# Fitting a minibinder to a DegV family protein

The surface covered by the binder was a largely hydrophobic patch, built from strands and the helices around them and edged with charged side chains and loops. It belonged to a DegV family protein from a marine sediment metagenome, and the sequence may represent just one domain. All structures and binding outcomes here came from a model, and none was measured.

Target sequence: MAFGSATKAKDMAGEKLPHISINVFPSRGPALAQGFIAQAAARAAASGQDLSQVAQAAHDMMNRVNALAMLDTLYYLAKGGRIPKAAAWAGSLFNIKPILDATDDVRLLDRCRTKKRALQRLLEIMRQRTDGRPVCVNLMHANVPEEAEKLKADILSQFNCPEFYVTDFTPVMGAHTGPGSLGIAFYTEAPAQ

Starting binder, 94 residues: NIEELEREVEDLILELLGFIFKMENERQKRMVIAAAYIAAEVIAKVRKSNLSKEEKERKLEEVKELLREMLKVIPEDDDEKFEEALKRLEELLA

Co-folded model of the target and the binder:
Amino acid sequence: MAFGSATKAKDMAGEKLPHISINVFPSRGPALAQGFIAQAAARAAASGQDLSQVAQAAHDMMNRVNALAMLDTLYYLAKGGRIPKAAAWAGSLFNIKPILDATDDVRLLDRCRTKKRALQRLLEIMRQRTDGRPVCVNLMHANVPEEAEKLKADILSQFNCPEFYVTDFTPVMGAHTGPGSLGIAFYTEAPAQ
Amino acid sequence: NIEELEREVEDLILELLGFIFKMENERQKRMVIAAAYIAAEVIAKVRKSNLSKEEKERKLEEVKELLREMLKVIPEDDDEKFEEALKRLEELLA
């Protein structure tokens, strides 16, 4: 499925409150989390909340969501640029699978040499940030649906996921990152104080 | 030392590339990708060069500072400052 229920919720909010999508969907939030942010706004609107409350629901979700990314290879980023092909990425960068936090600022959380280790690392970070609480997940992938389904099964075996969506990156994003890159947006229900 | 400095520069390159997941503007994404590319090529040239250890360190420190400037100005949405840092990075390839 290329689109999840979070995308449908965003479409519903846009139909009922068309100009609110400009104000409710903050442009500076992580792109990986847009589905959950739109879903929060749509759910508030569907329950009869006013424009201010709908905007607040979107902003609250923006502050709750985590967004992680794994780049499978840096080759396709190099291929798309106007710079002469440097087949010589600095050697240590050529085979790295970086794990990036894109929640607020962009930070490098780890660098892994294999995809298996990178996937393990993603799950370790998710476990640390969720601490056994139920977690809603949106797993995004660049044209690797079979790998995404295997990762989904692995996540479902280890986490309590009341909602789980699998979606594609946009075609433009896939052109930058190439096949095999993954994005994971997730949040827990309202955190304890 | 050169290995630690190379690692720091590489980590900054990876962080810079991570901004493609937050950006909406395709021109800005391409500039970030180009900057990462040029920085990686500068490291490769420095590594293969006959420069002294001190000269290699100076070049790597300069790349590091330019990358930090780029990372600082992305949230400020200042394309002119980013392009200025990118031009200086390109000059290190020369």
């Amino acid at each position: 499925m290329a689109f999840g229920s979070a995308t449908k919720a965003k479409d519903m909010a846009g139909e009922k409150l068309p100009h609110i999508s400009i104000n409710v969907f903050p442009s500076r939030g992580p792109a990986l989390a847009q589905g959950f942010i739109a879903q929060a706004a749509a759910r508030a609107a569907a329950s009869g909340q006013d424009l201010s409350q709908v905007a607040q629901a979107a902003h609250d979700m923006m502050n709750r969501v985590n967004a992680l990314a794994m780049l499978d290879t840096l080759y396709y980023l190099a291929k798309g640029g106007r710079i002469p092909k440097a087949a010589a990425w600095a050697g240590s960068l050529f085979n790295i699978k970086p794990i990036l936090d894109a929640t607020d600022d962009v930070r490098l959380l780890d660098r892994c040499r294999t995809k298996k280790r990178a996937l393990q690392r993603l799950l370790e970070i998710m476990r640390q940030r969720t601490d056994g609480r139920p977690v809603c997940v949106n797993l995004m992938h660049a044209n690797v649906p079979e790998e995404a389904e295997k990762l989904k099964a692995d996540i479902l075996s280890q986490f309590n996921c009341p909602e789980f969506y699998v979606t594609d990156f946009t075609p433009v994003m896939g052109a930058h990152t190439g096949p095999g890159s993954l994005g994971i947006a997730f949040y827990t229900e309202a955190p304890a104080q | 030392n050169i290995e630690e400095l190379e690692r720091e520069v590489e980590d900054l390159i990876l962080e810079l590339l991570g901004f493609i997941f937050k950006m909406e503007n395709e021109r800005q994404k391409r500039m970030v990708i180009a900057a990462a590319y040029i920085a990686a090529e500068v490291i490769a040239k420095v590594r293969k060069s006959n420069l002294s250890k001190e000269e290699k360190e100076r070049k790597l420190e300069e790349v590091k500072e330019l990358l930090r400037e780029m990372l600082k100005v992305i949230p400020e949405d200042d394309d002119e400052k980013f392009e200025e840092a990118l031009k200086r990075l390109e000059e290190l390839l020369a």

Binder helix 1 ran from the target's Arg111, past its Leu93 and Leu108, to its Leu32 and Val106. Helix 2 lay against target His176, Leu77 and Trp89. Each variant carried several changes to the binder and was compared with the incumbent, the best design up to that point.

## The middle of helix 1

The variant p.Leu14Met + p.Phe21Leu + p.Glu41Asp was a poorer predicted binder than the start, and the model could not place it reliably. Binder Leu14 had rested on target Leu93, Pro98 and Leu108, while Phe21 filled a pocket including target Leu32, Leu71 and Met173. Glu41, on helix 2, had only grazed the target. Altering both hydrophobic contacts together may have loosened the fit.

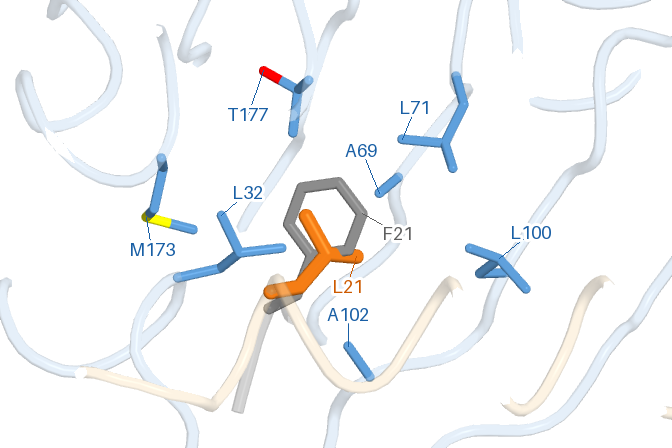
The p.Phe21Leu change near target Leu32, Leu71 and Met173, with the old side chain gray, the new one orange and target residues blue. These views use one predicted model apiece and draw its polar contacts as dashes; the text goes by what most predictions agree on, which may be fewer bonds.

Next, p.Asp11Ile + p.Ile20Ala + p.Arg47Gln was predicted to be strongly deleterious. No dependable complex emerged. Binder Asp11 had formed a salt bridge with target Arg111, which isoleucine cannot do. Ile20 and Arg47 had made only glancing contacts, so the missing charge was a plausible but unproven cause.

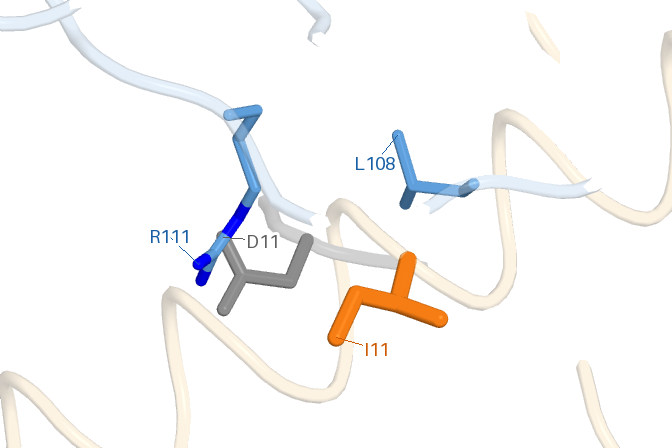
The p.Asp11Ile change beside target Leu108 and Arg111.

With p.Gly18Glu + p.Phe19Ile, the design was far less likely to bind, by the model, and its position was uncertain. Binder Gly18 had sat near target Leu100 and Val106, and Phe19 had leaned on that valine. Replacing glycine with glutamate probably forced bulk and charge into a tight, nonpolar space.

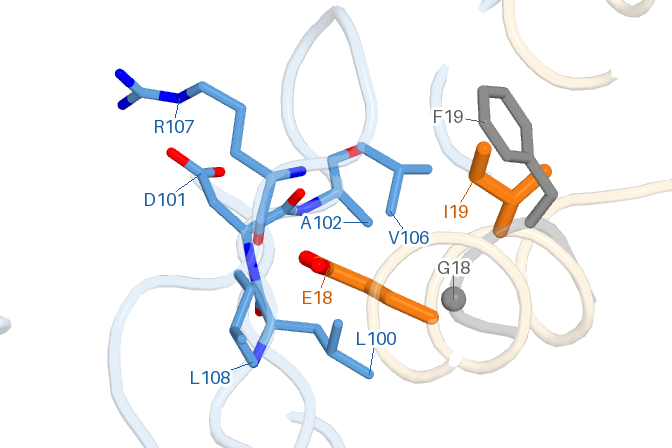
The p.Gly18Glu + p.Phe19Ile changes, laid onto the earlier pose, near target Leu100 and Val106.

## Helix 2 and the hydrophobic patch

The combination p.Met23Leu + p.Ile33His + p.Tyr37Arg was predicted to be helpful and became the incumbent. On helix 2, Ile33 had touched target Leu77 and His176, whereas His33 lay against target Tyr76 and hydrogen-bonded to its backbone. Arg37 kept tyrosine's contact with target Ile83 but gave up those with Ala78 and Trp89. Loop position 23 had no lasting contact either way. Binder Leu17 and Ile20 also gained contacts, so the helices may have seated better overall.

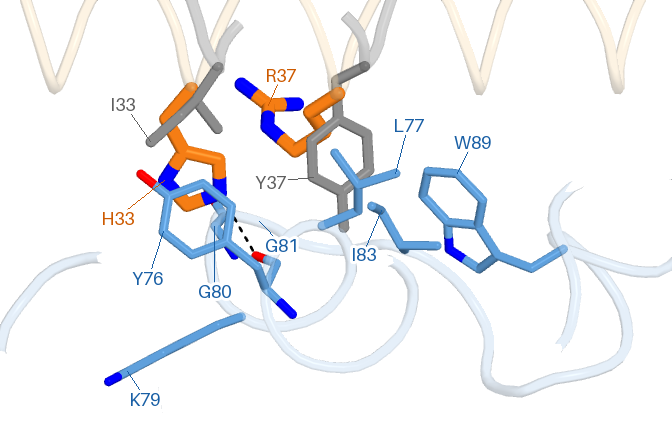
The p.Ile33His + p.Tyr37Arg changes near target Tyr76, Leu77, Ile83 and Trp89.

The variant p.Leu14Ile + p.Phe21Leu + p.Ala44Ile was predicted to be roughly neutral and was not kept. The binder shifted. Its Ile14 retained target Leu93 and Leu108 but lost Pro98, and Leu21 traded the ring's pocket contacts for target Leu77 and Met173. Ile44 reached target Pro84 and Ala87, where alanine had made no regular contact, perhaps offsetting the losses.

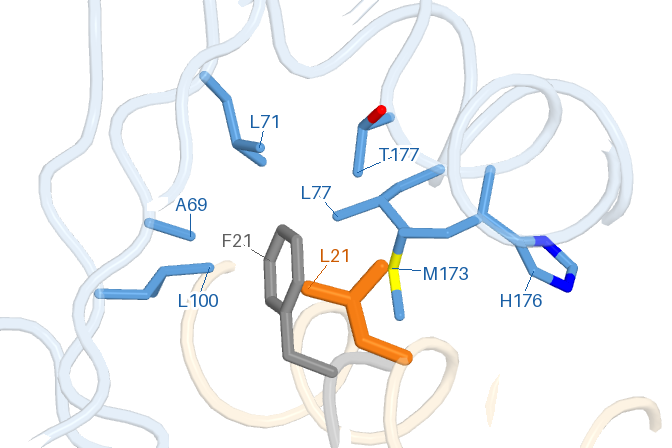
The p.Phe21Leu change among target Leu71, Leu77 and Met173.

A much poorer predicted binder came from p.Arg7Glu + p.Ile20Tyr + p.Glu26His, which had no well-defined placement. Binder Arg7 had lain against target Arg111 despite their like charges. Ile20 and Glu26 had both touched target His176, the glutamate through a hydrogen bond. Introducing two rings there might have crowded the histidine.

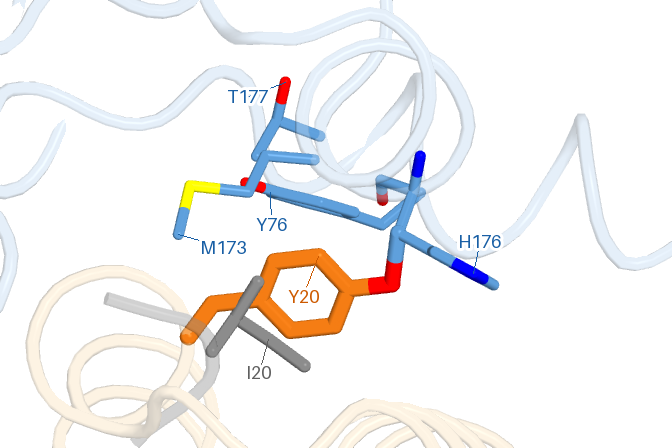
The p.Ile20Tyr change near target Tyr76, Met173 and His176.

The set p.Arg7Glu + p.Leu14Ile + p.Lys22Arg was predicted to be harmful. Binder Glu7 only brushed target Arg111, so the reversed charge produced no salt bridge. Ile14 lost target Thr73 and Ile96 while gaining Leu74. Arg22, near the end of helix 1, kept lysine's hydrogen bond to the target Asp104 backbone but left Val106. Several small packing losses may have added up.

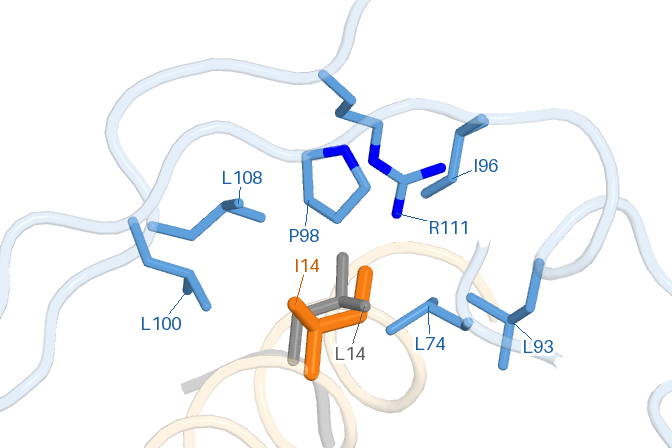
The p.Leu14Ile change among target Leu74, Leu93, Ile96, Pro98 and Leu108.

The pair p.Arg37Asn + p.Ala40Trp made the design much less likely to bind, by the model, which found no trustworthy arrangement. Binder Arg37 had rested on target Ile83, and Ala40 had sat just off target Leu77 and Leu93. Asparagine may have been too short for the first contact, or tryptophan too large for the second.

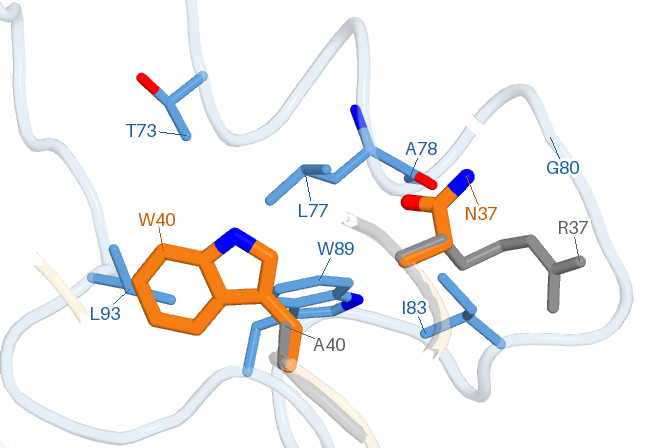
The p.Arg37Asn + p.Ala40Trp changes, overlaid on the earlier pose, near target Leu77, Ile83, Trp89 and Leu93.

For p.Leu14Ile + p.Phe21Leu + p.Ala40Val, the prediction was essentially harmless, and the incumbent stayed. Binder Ile14 touched less of the target than leucine had, and Leu21 contacted only target Met173. Val40, however, met target Leu77 and Trp89, and other binder residues also closed on that tryptophan. Extra helix 2 packing again seemed to balance a less filled pocket.

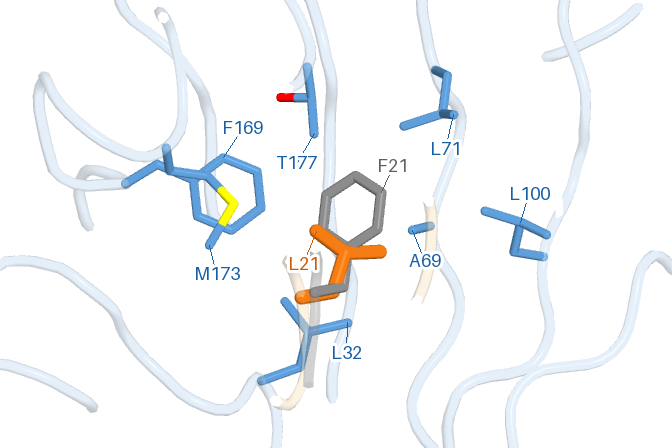
The p.Phe21Leu change near target Leu32, Phe169 and Met173.

## The polar rim

The variant p.Glu10Gln + p.Glu15Gln + p.Arg30Phe was predicted to be deleterious. Binder Glu10 had made a salt bridge to target Arg111 and a hydrogen bond to Ser92. Gln10 lost both, although it hydrogen-bonded to the arginine. Gln15 moved its backbone partner from target Leu108 to Val106, and Phe30 settled against target His176. That added packing apparently failed to repay the lost ion pair.

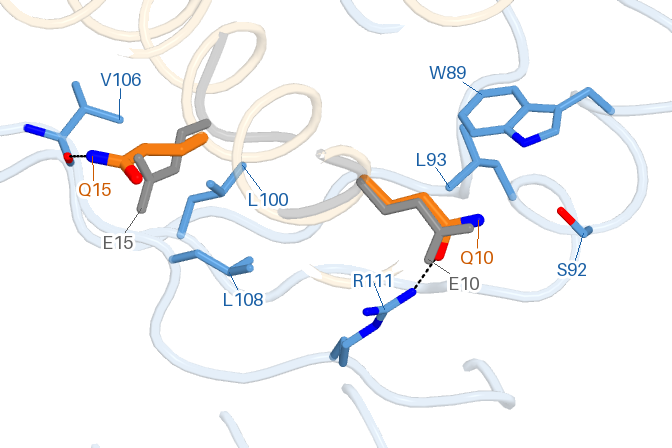
The p.Glu10Gln + p.Glu15Gln changes near target Ser92, Val106, Leu108 and Arg111.

Binding was also less likely, by the model, with p.Arg7Gln + p.Phe19Met + p.Arg37Met. Binder Met19 preserved the contact with target Val106, but Gln7 scarcely reached target Arg111, and Met37 left target Ile83 to graze Leu77. The arginines may have mattered partly for their reach, since their long side chains can pack as well as carry charge.

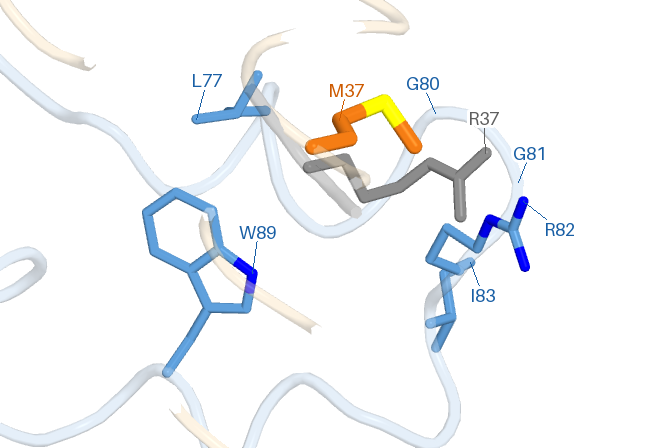
The p.Arg37Met change near target Leu77, Arg82 and Ile83.

The pair p.Asp11Glu + p.Glu26Ser gave a poorer predicted binder. Binder Glu11 still touched target Leu108 but lost the salt bridge to Arg111, suggesting that this pairing depended on length as well as charge. At the start of helix 2, Ser26 lost glutamate's hydrogen bond to target His176. Either loss could have contributed.

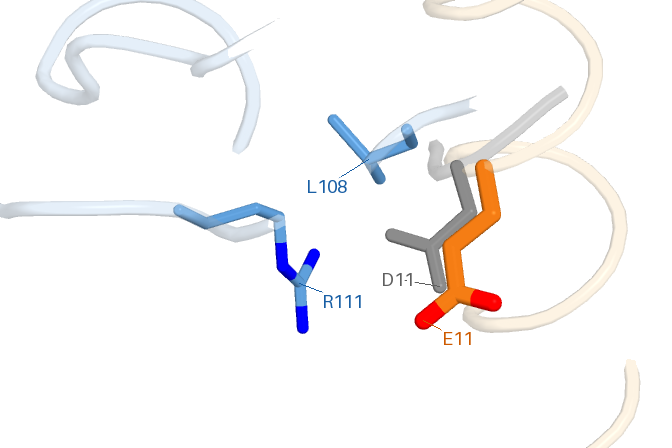
The p.Asp11Glu change next to target Leu108 and Arg111.

## Around the turn between the helices

The variant p.Lys29Met + p.Arg30Glu was predicted to be beneficial and replaced the incumbent. Early in helix 2, Lys29 had touched target His176, and Met29 reached both that residue and Val172. An uncharged, flexible chain plausibly suited the valine better. Position 30 only skimmed the histidine before and after, so the contacts did not reveal what its charge reversal contributed.

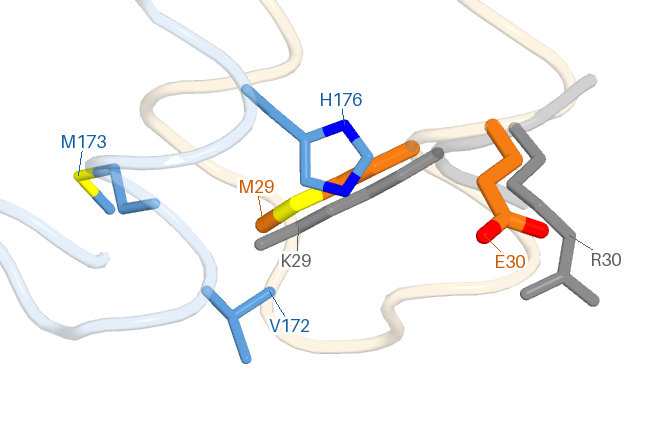
The p.Lys29Met + p.Arg30Glu changes beside target Val172, Met173 and His176.

Building on that, p.Glu6Arg + p.Glu15Ile + p.Lys22Arg was a better predicted binder and was carried forward. Position 6 made no persistent contact. Binder Ile15 exchanged a hydrogen bond to the target Leu108 backbone for nonpolar contact with Val106 and Leu108. Where Lys22 had bonded only to the backbone of target Asp104, Arg22 also bonded to those of Arg28, Ala102 and Thr103. Its guanidinium group can donate to several carbonyls at once. The same change had not formed this network in the earlier variant, so it seemed to depend on context.

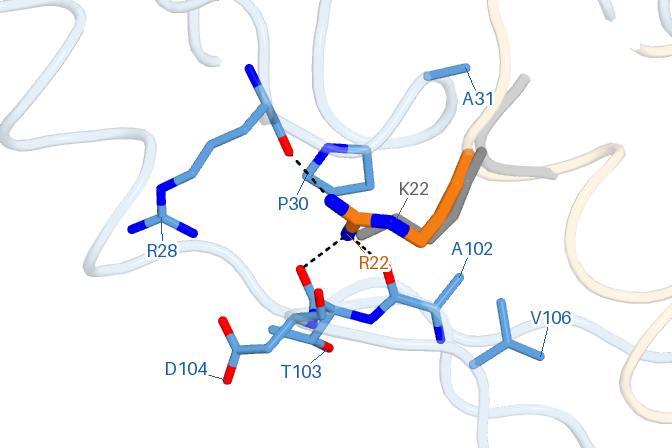
The p.Lys22Arg change among target Arg28, Ala102, Thr103 and Asp104.

Then p.Ile15Asp + p.Arg22Lys was predicted to be very harmful. Binder Asp15 hydrogen-bonded to the target Leu108 backbone but lost isoleucine's packing, and Lys22 kept only target Asp104 as a backbone partner. This supported the value of the previous gains without separating the two positions.

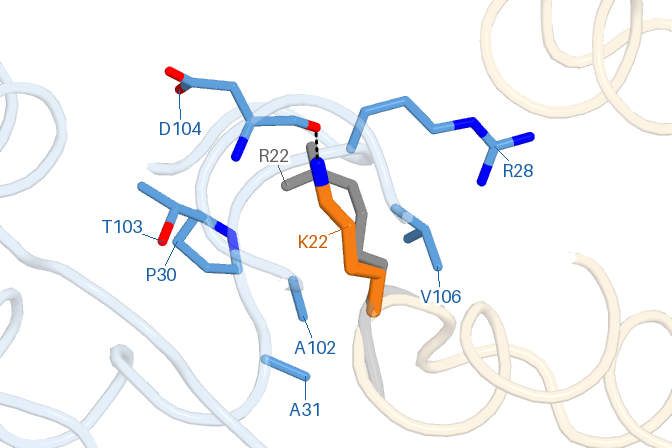
The p.Arg22Lys change with target Arg28, Ala102, Thr103 and Asp104.

## The pocket and its flanks

The variant p.Phe21Ala + p.Glu41Leu was a far poorer predicted binder. Of the pocket residues that binder Phe21 had touched, Ala21 reached only target Leu32, and the backbone hydrogen bonds to target Ala31 and Leu32 disappeared. Leu41 lost glutamate's salt bridge to target Arg82 and its contact with Ile83. An emptied pocket was a likely cost, compounded by the missing charge.

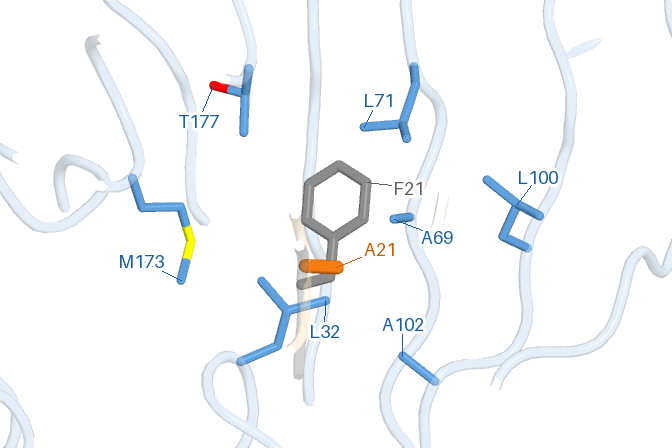
The p.Phe21Ala change amid target Leu32, Leu71, Met173 and Thr177.

The model rated p.Glu10Tyr + p.Ile15Arg + p.Glu26Ile much less likely to bind and could not settle on a complex. Binder Glu10 had paired with target Arg111, Ile15 had covered target Val106 and Leu108, and Glu26 had touched target Val172. Removing an acid and adding a base probably made helix 1 a poor match for this positively charged edge.

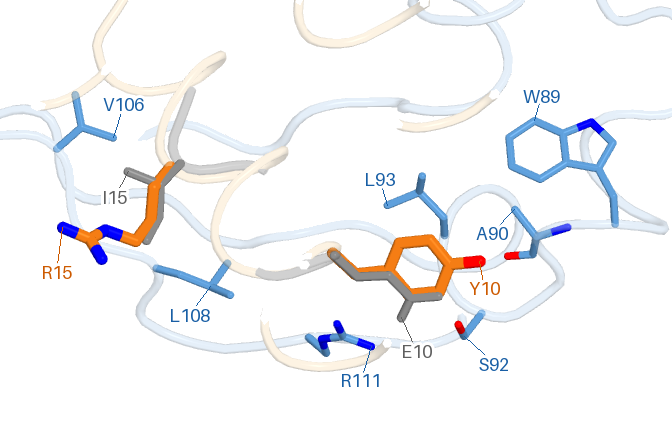
The p.Glu10Tyr + p.Ile15Arg changes, superposed on the earlier pose, near target Ser92, Val106, Leu108 and Arg111.

The combination p.Gly18Thr + p.Phe19Ile + p.Ile43Leu was predicted to be strongly deleterious. Binder Thr18 pressed on target Leu100, Ile19 nearly lost target Val106, and position 43 remained without stable contact. Binder Leu14 also came away from target Ile96 and Pro98, as though threonine had propped the helix up. Both glycine replacements came with p.Phe19Ile, however, so their effects could not be separated.

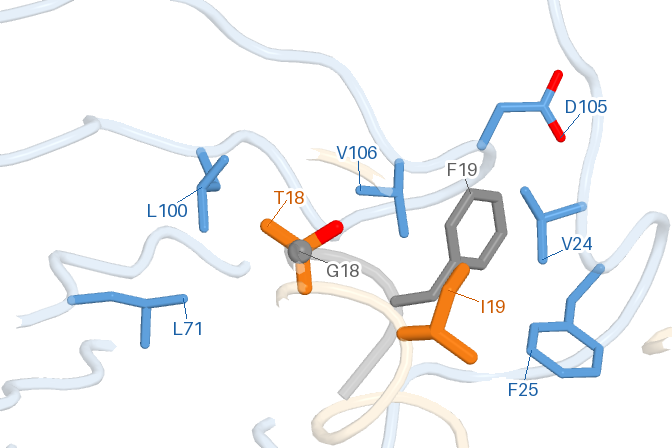
The p.Gly18Thr + p.Phe19Ile changes near target Leu100 and Val106.

## What this surface asks of a binder

The best design carried p.Glu6Arg + p.Glu15Ile + p.Lys22Arg + p.Met23Leu + p.Lys29Met + p.Arg30Glu + p.Ile33His + p.Tyr37Arg. It was a far better predicted binder than the start, with a confidently modelled interface.

Final sequence: NIEELRREVEDLILILLGFIFRLENERQMEMVHAAARIAAEVIAKVRKSNLSKEEKERKLEEVKELLREMLKVIPEDDDEKFEEALKRLEELLA

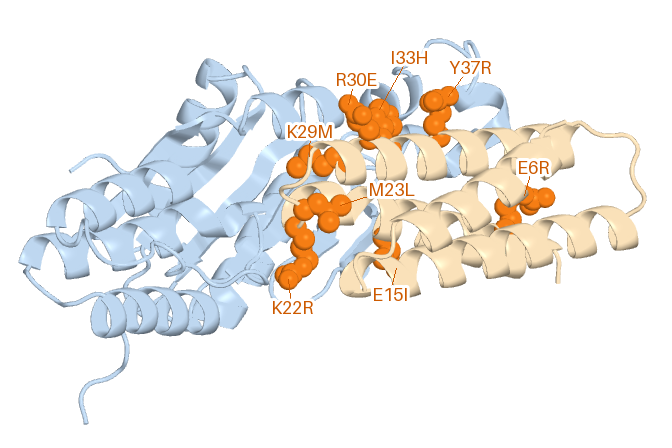
The whole final complex, with the target pale blue, the binder pale orange and side chains that differ from the start as orange spheres.

The predictions favored a hydrophobic face on binder helix 1: Leu14 on target Leu93 and Pro98, Ile15 and Phe19 on target Val106, and Phe21 in the pocket around target Leu32 and Met173. Leucine at 21 was tolerated only alongside added helix 2 packing. At the ends of that face, the model preferred Glu10 and Asp11 against target Arg111, and Arg22 among the target's backbone carbonyls.

On helix 2, the predictions favored uncharged Met29 near target His176, a hydrogen-bonding His33 at target Tyr76, a long arginine at 37, a small nonpolar residue at 40 and an acidic Glu41 beside target Arg82.

They argued against removing the acids at 10 and 11, putting short or basic charged residues at 15, emptying the pocket at 21, replacing Gly18 and Phe19 together, or adding large rings at 20 or 40. Because no change was tested alone, each preference remained an inference from combinations.